The target is the aminoacrylate peracid reductase RutC, with this sequence: MLDIKRIETNQRMSRVVQCNGFTFLGGQTATDRTQDIKGQTAQVLAKIDNFLAQAGLDKTRILTAQVWLSDIQADFAGMNEVWDAWAPEGHAPARATVESRLAAPDLLVEITVVAAG

The starting nanobody, numbered sequentially along its chain, is: QVQLQESGGGLVQPGGSLRLSCAASGLLSDHVIMSWYRQAPGKERELVATTRSRTGLTQYADSVKGRFTISRDNAKNTVSLQMNSLKPEDTAVYYCNLKNSINFKQYEYWGQGTQVTVSS

Predicted complex (target, then binder):
């Protein structure tokens, strides 16, 4: 039976789930939604760093990333500017970026990752 | 290439109102972000308000919420900032900003600025 560890769990979700050498993060969104795409992306990436650290990992362990943008044509460049400065040299994750309506109209970006460890 | 022309700045007493306007010319996509920034002497430039053409989303700095309203003129690519209940701390040069996204590349343009002075 595989051991499953959960971090920050409530009735609806766990923010982090670890099993079988993989760590899954839930989708991260900005807390301060008044910021533009660069500010929201920075907040999301900081949350990812924090949750990975709570799991004993760092961003060099990220395997995959899924990026959702509410307006990909407007925000792809700004998101990438912040992402590229953050992404670990030589350890960029397998990333997909797509457009989708997000849970609130002032959310510009949401990112989920899977990491090794 | 895009050109921005601001207007509407001036001197006003505390509690007064001004309306800034910014007209954009040139080829614009359906995915522009139009914004107003301001810079007071000795301070960094700060975002005041923004509007997004595709979604209609508007966003405001906390310091101006409830007093300032950004709107877009459907007749032209013109964005306006209605500034009510002006305070001395609103004194700054106000800049129009436009981000135009074409083929997933973003191009940023700035106006030359218009002075707003709130003083008795």
């Amino acid at each position: 039976m595989l051991d499953i560890k959960r971090i920050e769990t409530n009735q609806r979700m766990s923010r982090v789930v670890q099993c079988n050498g993989f760590t899954f993060l839930g989708g991260q969104t900005a807390t301060d939604r008044t910021q533009d795409i660069k500010g929201q992306t920075a907040q999301v990436l900081a949350k990812i760093d924090n949750f990975l650290a709570q799991a004993g990992l760092d961003k060099t362990r990220i395997l995959t990333a899924q990026v959702w943008l509410s307006d990909i044509q407007a925000d792809f460049a700004g998101m990438n500017e912040v992402w590229d400065a953050w992404a670990p040299e030589g350890h960029a994750p397998a990333r997909a970026t797509v457009e989708s309506r997000l849970a609130a109209p002032d959310l510009l970006v949401e990112i989920t990752v899977v990491a090794a460890g | 290439q895009v050109q921005l022309q601001e207007s509407g700045g001036g001197l006003v007493q505390p509690g007064g109102s001004l309306r800034l306007s910014c007209a954009a010319s040139g080829l614009l996509s359906d995915h522009v972000i139009m914004s107003w920034y301001r810079q007071a002497p000795g301070k960094e430039r700060e975002l005041v308000a923004t509007t997004r053409s595709r979604t209609g989303l508007t966003q405001y700095a906390d310091s101006v919420k409830g007093r300032f309203t950004i709107s877009r003129d459907n007749a032209k690519n013109t964005v306006s900032l209605q500034m009510n209940s002006l305070k001395p701390e609103d004194t700054a040069v106000y800049y129009c900003n436009l981000k135009n996204s074409i083929n997933f590349k973003q191009y940023e343009y700035w106006g030359q600025g218009t002075q707003v002075t709130v003083s008795s």

Every structure and outcome here is a prediction, with no measured affinity behind it.

In the first trial we swap glutamine 59 to valine in the binder's CDR2, and the modelled interface improves. Gln59 hydrogen-bonds to the backbone of the target's Arg33, while Val59 rests against the target's Thr34. Perhaps a compact side chain suits this spot better than a flexible polar one. The Val59 design becomes the reference, the running best on which we make further swaps.

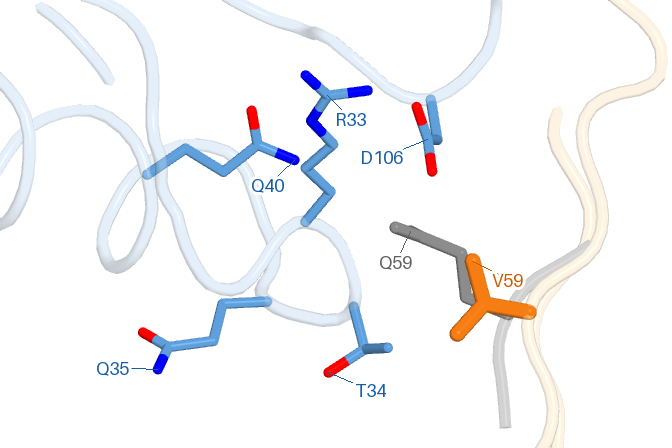
Glutamine 59 to valine near the target's Arg33 and Thr34, with the old side chain gray, the new one orange and target residues blue. Throughout, dashed lines are the polar contacts of just the one model drawn; the text goes by what most predictions agree on, which may be fewer bonds.

Next we take arginine 52 to asparagine and phenylalanine 104 to tryptophan, and computed binding drops sharply. In the reference, Arg52 in CDR2 forms a salt bridge with the target's Asp75 and lies against its Leu108, while Phe104 in CDR3 covers the target's Ile72 and Phe76. The variant has no reliable placement. Lost charge or added bulk could be responsible, and we keep neither swap.

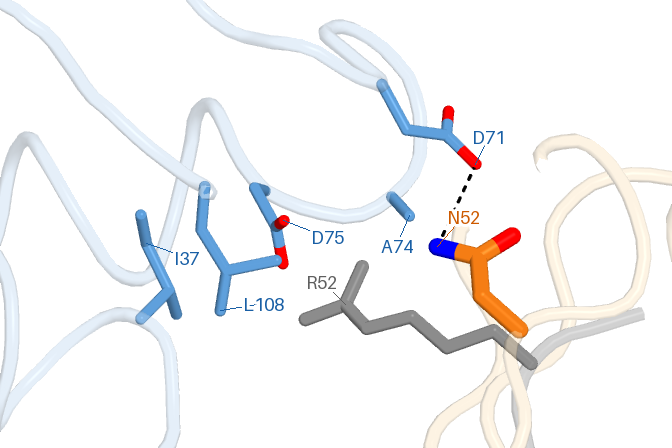
Arginine 52 to asparagine, with the target's Asp71, Asp75 and Leu108.

Serine 101 to glutamine, in CDR3, ranks lower. Ser101 hydrogen-bonds to the backbone of the target's Ala74. Glutamine reaches further along that helix, bonding to the backbone at Ile72, Gln73, Phe76 and Ala77. Other binder residues gain contacts too, but Arg54 leaves the target's Asp71 and Gln106 loses its bond to Ala74. The rearrangement may cost more than it gains, and serine stays.

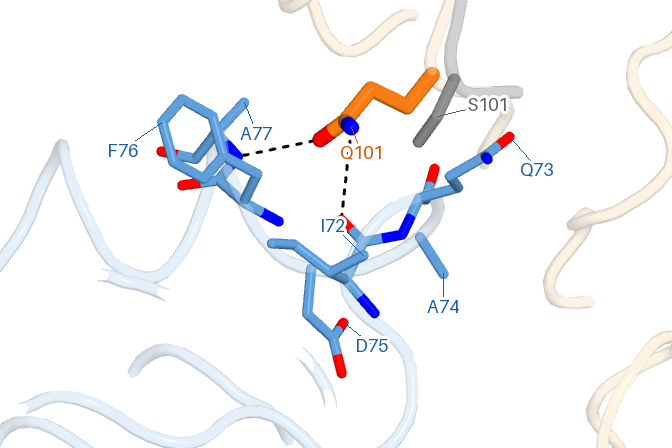
Serine 101 to glutamine, beside target residues Ile72 through Ala77.

With histidine 31 to arginine and glutamine 106 to valine, the modelled interface deteriorates. His31, in CDR1, hydrogen-bonds to the target's Asp71 and Gln73 and leans on Gln73 and Ala74. Arginine makes a salt bridge to Asp71 but keeps only the packing on Gln73. In CDR3, valine cannot reproduce Gln106's bond to the Ala74 backbone. Those losses may outweigh the new charge pairs, which include binder Arg54 with target Glu99. We drop both swaps.

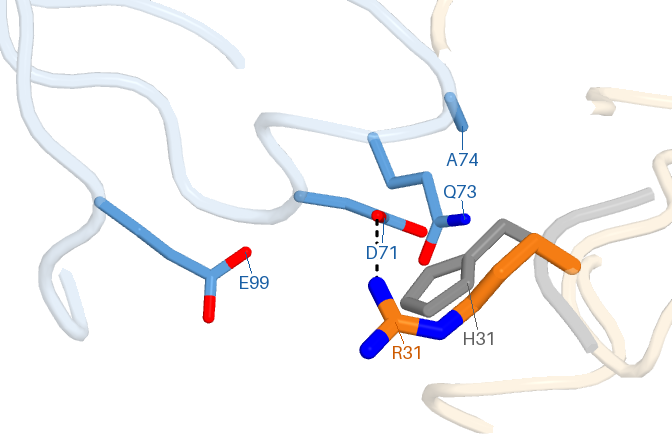
Histidine 31 to arginine, with the target's Asp71, Gln73, Ala74 and Glu99.

Now we swap leucine 57 to isoleucine in CDR2, and computed binding goes down. Leucine sits against Asp106 in a target loop, and isoleucine shifts to the neighbouring Pro105. The two are equal in size and both hydrophobic, so shape probably matters here. We keep leucine.

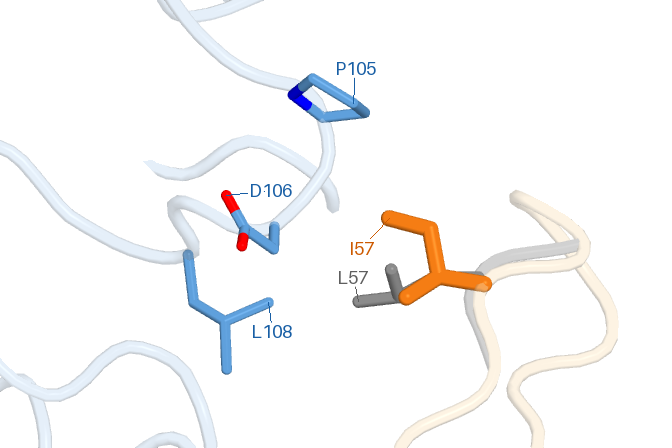
Leucine 57 to isoleucine, near the target's Pro105, Asp106 and Leu108.

Arginine 52 to phenylalanine, together with leucine 57 to phenylalanine, ranks far lower. The model cannot place this binder with confidence. The pair removes the charge that meets the target's Asp75 and puts a rigid ring where leucine meets its Asp106. Either could be disruptive, and the reference stands.

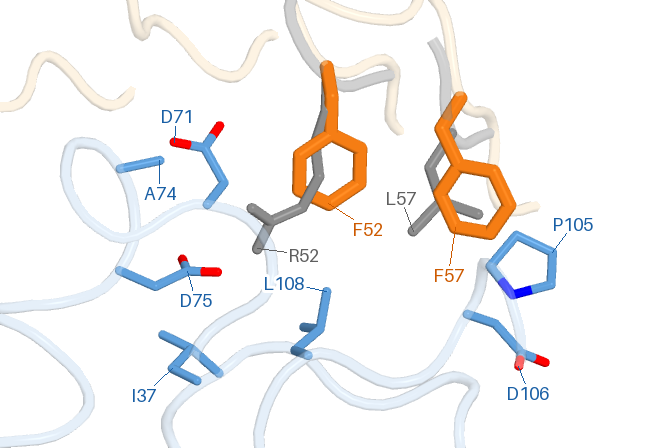
Arginine 52 and leucine 57 each to phenylalanine, overlaid on the reference pose near the target's Asp75 and Asp106.

When we swap isoleucine 33 to leucine in CDR1, the design ranks lower. Isoleucine only grazes the target's Ala74 and Asp75, and leucine grazes Ala74 alone. So small a change in contacts hardly explains the result. Isoleucine stays.

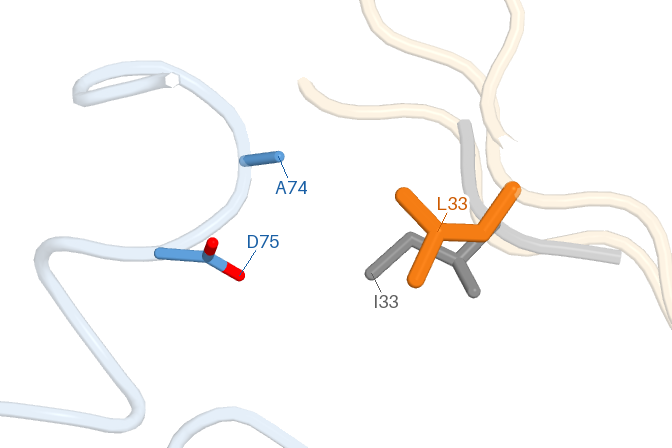
Isoleucine 33 to leucine, beside the target's Ala74 and Asp75.

Leucine 57 to asparagine sends computed binding down. Asparagine keeps the contact with the target's Asp106, adds one with Pro105 and hydrogen-bonds to the Pro105 backbone. That looks richer, but an amide must shed water to make such a bond and may gain little overall. The swap is discarded.

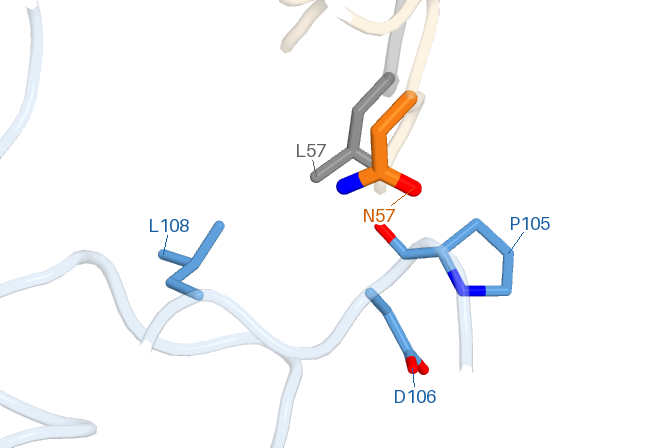
Leucine 57 to asparagine, with the target's Pro105, Asp106 and Leu108.

Lysine 105 to threonine, in CDR3, leaves the ranking essentially unchanged. The lysine just brushes the target's Ala77, and threonine has no lasting contact. This position seems peripheral, and we keep the reference.

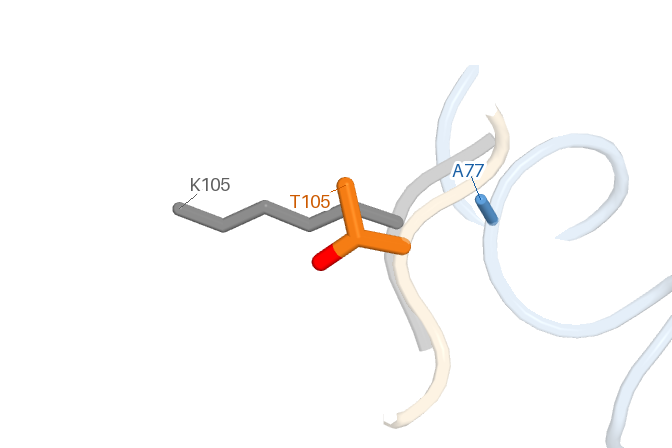
Lysine 105 to threonine, near the target's Ala77.

We pair arginine 52 to lysine with phenylalanine 104 to isoleucine, and the modelled interface deteriorates severely. No dependable pose emerges. Lysine keeps the charge but lacks arginine's broad, flat head for the target's Asp75. Isoleucine stays hydrophobic but offers no ring to its Ile72 and Phe76. We cannot separate these effects, and neither swap survives.

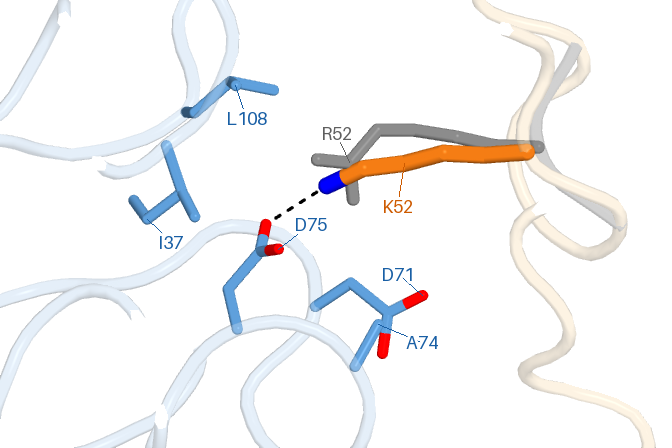
Arginine 52 to lysine, with the target's Asp71, Asp75 and Leu108.

For histidine 31 to arginine with leucine 57 to histidine, computed binding falls steeply. The swaps disturb contacts with the target's Asp71, Gln73 and Ala74 on one hand and Asp106 on the other, and the binder's position becomes uncertain. Arg31 allowed a pose earlier, which casts suspicion on His57 or the combination. Both are set aside.

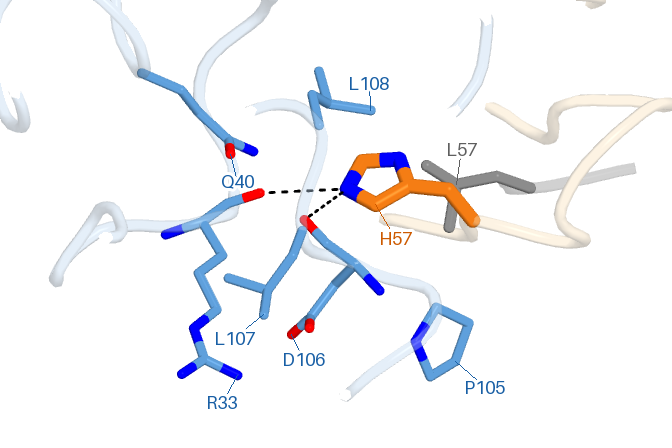
Leucine 57 to histidine, near the target's Pro105, Asp106 and Leu108.

Isoleucine 33 to arginine ranks lower. Where isoleucine hardly engages the target, arginine reaches its Asp36 and forms a salt bridge. But the binder's Lys99 loses its own bridge to that aspartate, and His31 comes off the target's Ala74. Although binder Arg54 gains a bridge to target Glu99, the new arginine seems mainly to displace an existing partner. We leave it out.

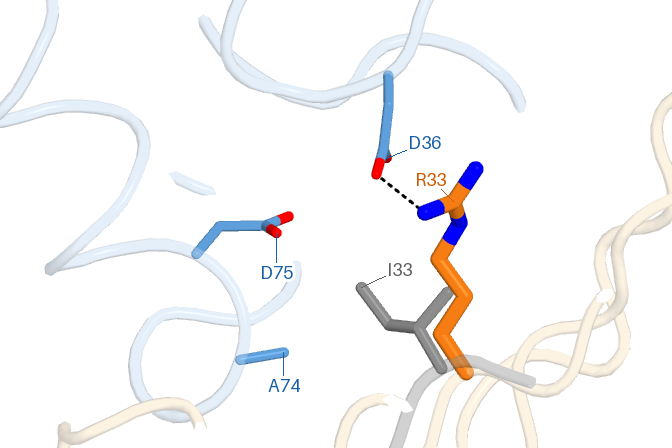
Isoleucine 33 to arginine, with the target's Asp36, Ala74 and Asp75.

Swapping serine 101 to histidine and phenylalanine 104 to tryptophan makes the modelled interface deteriorate. His101 keeps the backbone bond to the target's Ala74 and lies against Gln73 and Ala74. Trp104 covers Ile72 and Phe76 as before and adds Gln73. The binder's Gln106, however, loses its bond to Ala74. Two larger side chains may crowd this helix, and the reference is unchanged.

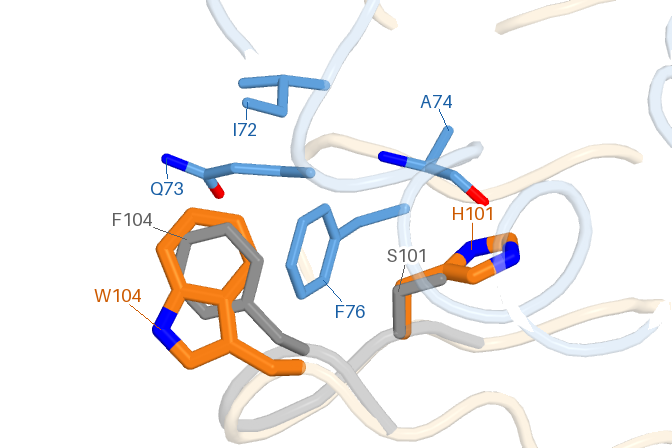
Serine 101 to histidine and phenylalanine 104 to tryptophan, against the target's Ile72, Gln73, Ala74 and Phe76.

With isoleucine 33 to histidine and serine 101 to histidine, computed binding goes up. His33 hydrogen-bonds to the target's Asp71, which isoleucine could not do, and His101 trades serine's backbone bond for packing on Gln73 and Ala74. The binder's His31 shifts from bonding with Asp71 to bonding with the target's Glu99, and lets go of Ala74. Its Arg52 leaves Leu108 and gains a salt bridge to Asp71. Better pairing with these acidic groups plausibly helps, though neither swap is tested alone. Both enter the new reference, alongside Val59.

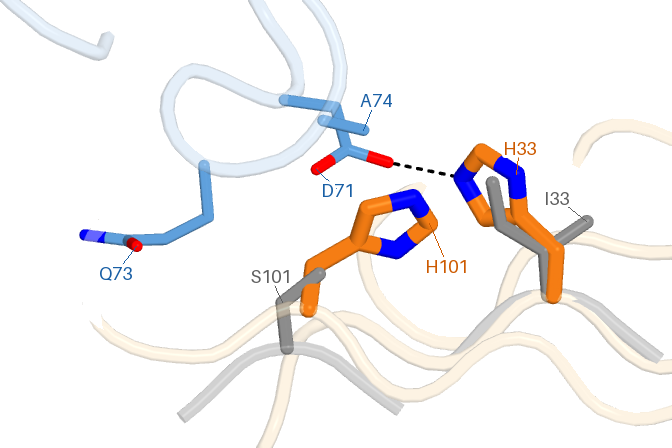
Isoleucine 33 and serine 101 each to histidine, with the two designs superimposed near the target's Asp71, Gln73 and Ala74.

Isoleucine 102 to arginine plus phenylalanine 104 to arginine, both in CDR3, ranks far below this reference. Ile102 only skims the target's Gln73, but Phe104 lies across Ile72, Gln73 and Phe76, with its backbone bonded to Gln73. The variant finds no convincing pose. A charge probably suits that largely hydrophobic patch poorly, though Arg102 may contribute. We keep neither.

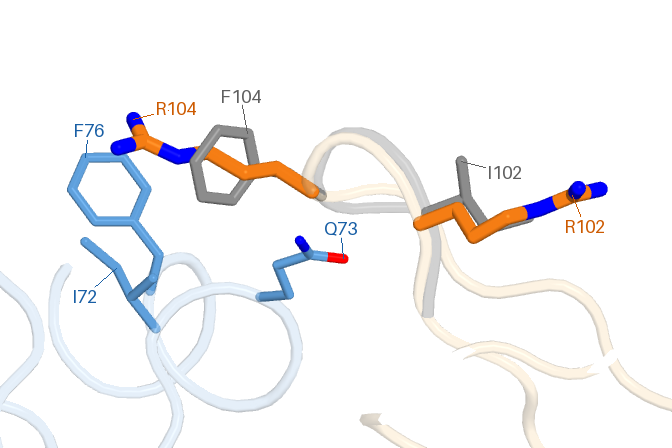
Isoleucine 102 and phenylalanine 104 each to arginine, beside the target's Ile72, Gln73 and Phe76.

Phenylalanine 104 to leucine, on its own, brings computed binding down sharply. In place of the ring's contacts with the target's Ile72, Gln73 and Phe76, we get no trustworthy pose at all. Here one swap is enough, suggesting that this patch needs an aromatic ring's size and flatness as well as hydrophobicity. Phenylalanine remains.

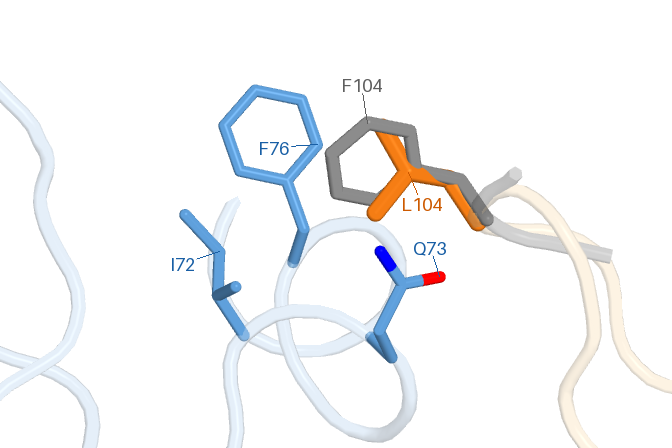
Phenylalanine 104 to leucine, with the target's Ile72, Gln73 and Phe76.

After leucine 57 to methionine, the modelled interface deteriorates. Leucine now rests on the target's Pro105 and Asp106, whereas methionine contacts Asp106 and Leu108. The binder's His31 also stops packing against the target's Glu99. Again leucine's particular shape seems to fit this loop better, so it stays.

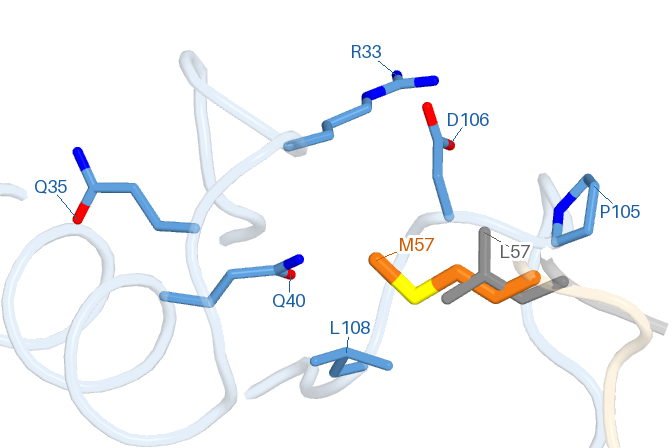
Leucine 57 to methionine, near the target's Pro105, Asp106 and Leu108.

The best design overall carries glutamine 59 to valine, isoleucine 33 to histidine and serine 101 to histidine. It ranks far above the start, and its predicted interface is moderately confident. Its sequence is: QVQLQESGGGLVQPGGSLRLSCAASGLLSDHVHMSWYRQAPGKERELVATTRSRTGLTVYADSVKGRFTISRDNAKNTVSLQMNSLKPEDTAVYYCNLKNHINFKQYEYWGQGTQVTVSS

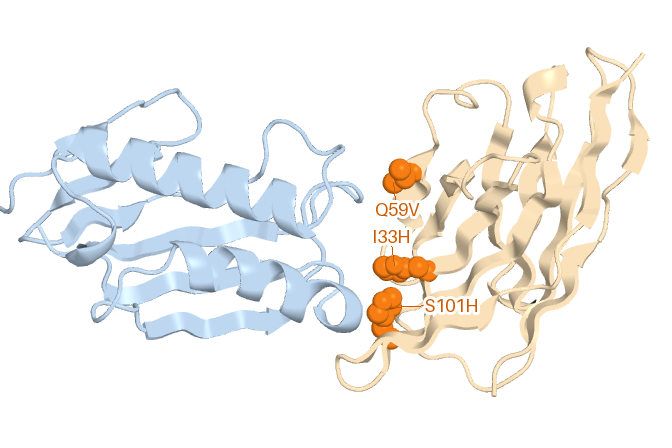
The whole final complex, with the target pale blue, the binder pale orange and the side chains that differ from the start as orange spheres.

So what does RutC want from a binder? On the target helix bearing Ile72, Gln73 and Phe76, the predictions favor phenylalanine at binder position 104, with His101 against Gln73 and Ala74 and the backbone of Asn103 and Phe104 bonding to Gln73. For the target's acidic Asp71, Asp75 and Glu99, they favor positive charges and hydrogen-bond donors: the binder's Arg52 bridges Asp71 and Asp75, Arg54 and His31 meet Glu99, and His33 meets Asp71. They also favor leucine at binder position 57, against the target's Pro105 and Asp106, and valine over glutamine at 59, although that valine is not among the final model's main contacts.

The predictions argue against losing the ring at binder position 104, replacing Leu57 even with a close relative, or adding an arginine at 33 that competes for an occupied aspartate. Replacing Arg52 looks risky too, though it only ever changes alongside another residue. And extra contacts alone are a poor guide, since several swaps add hydrogen bonds or salt bridges and still rank lower.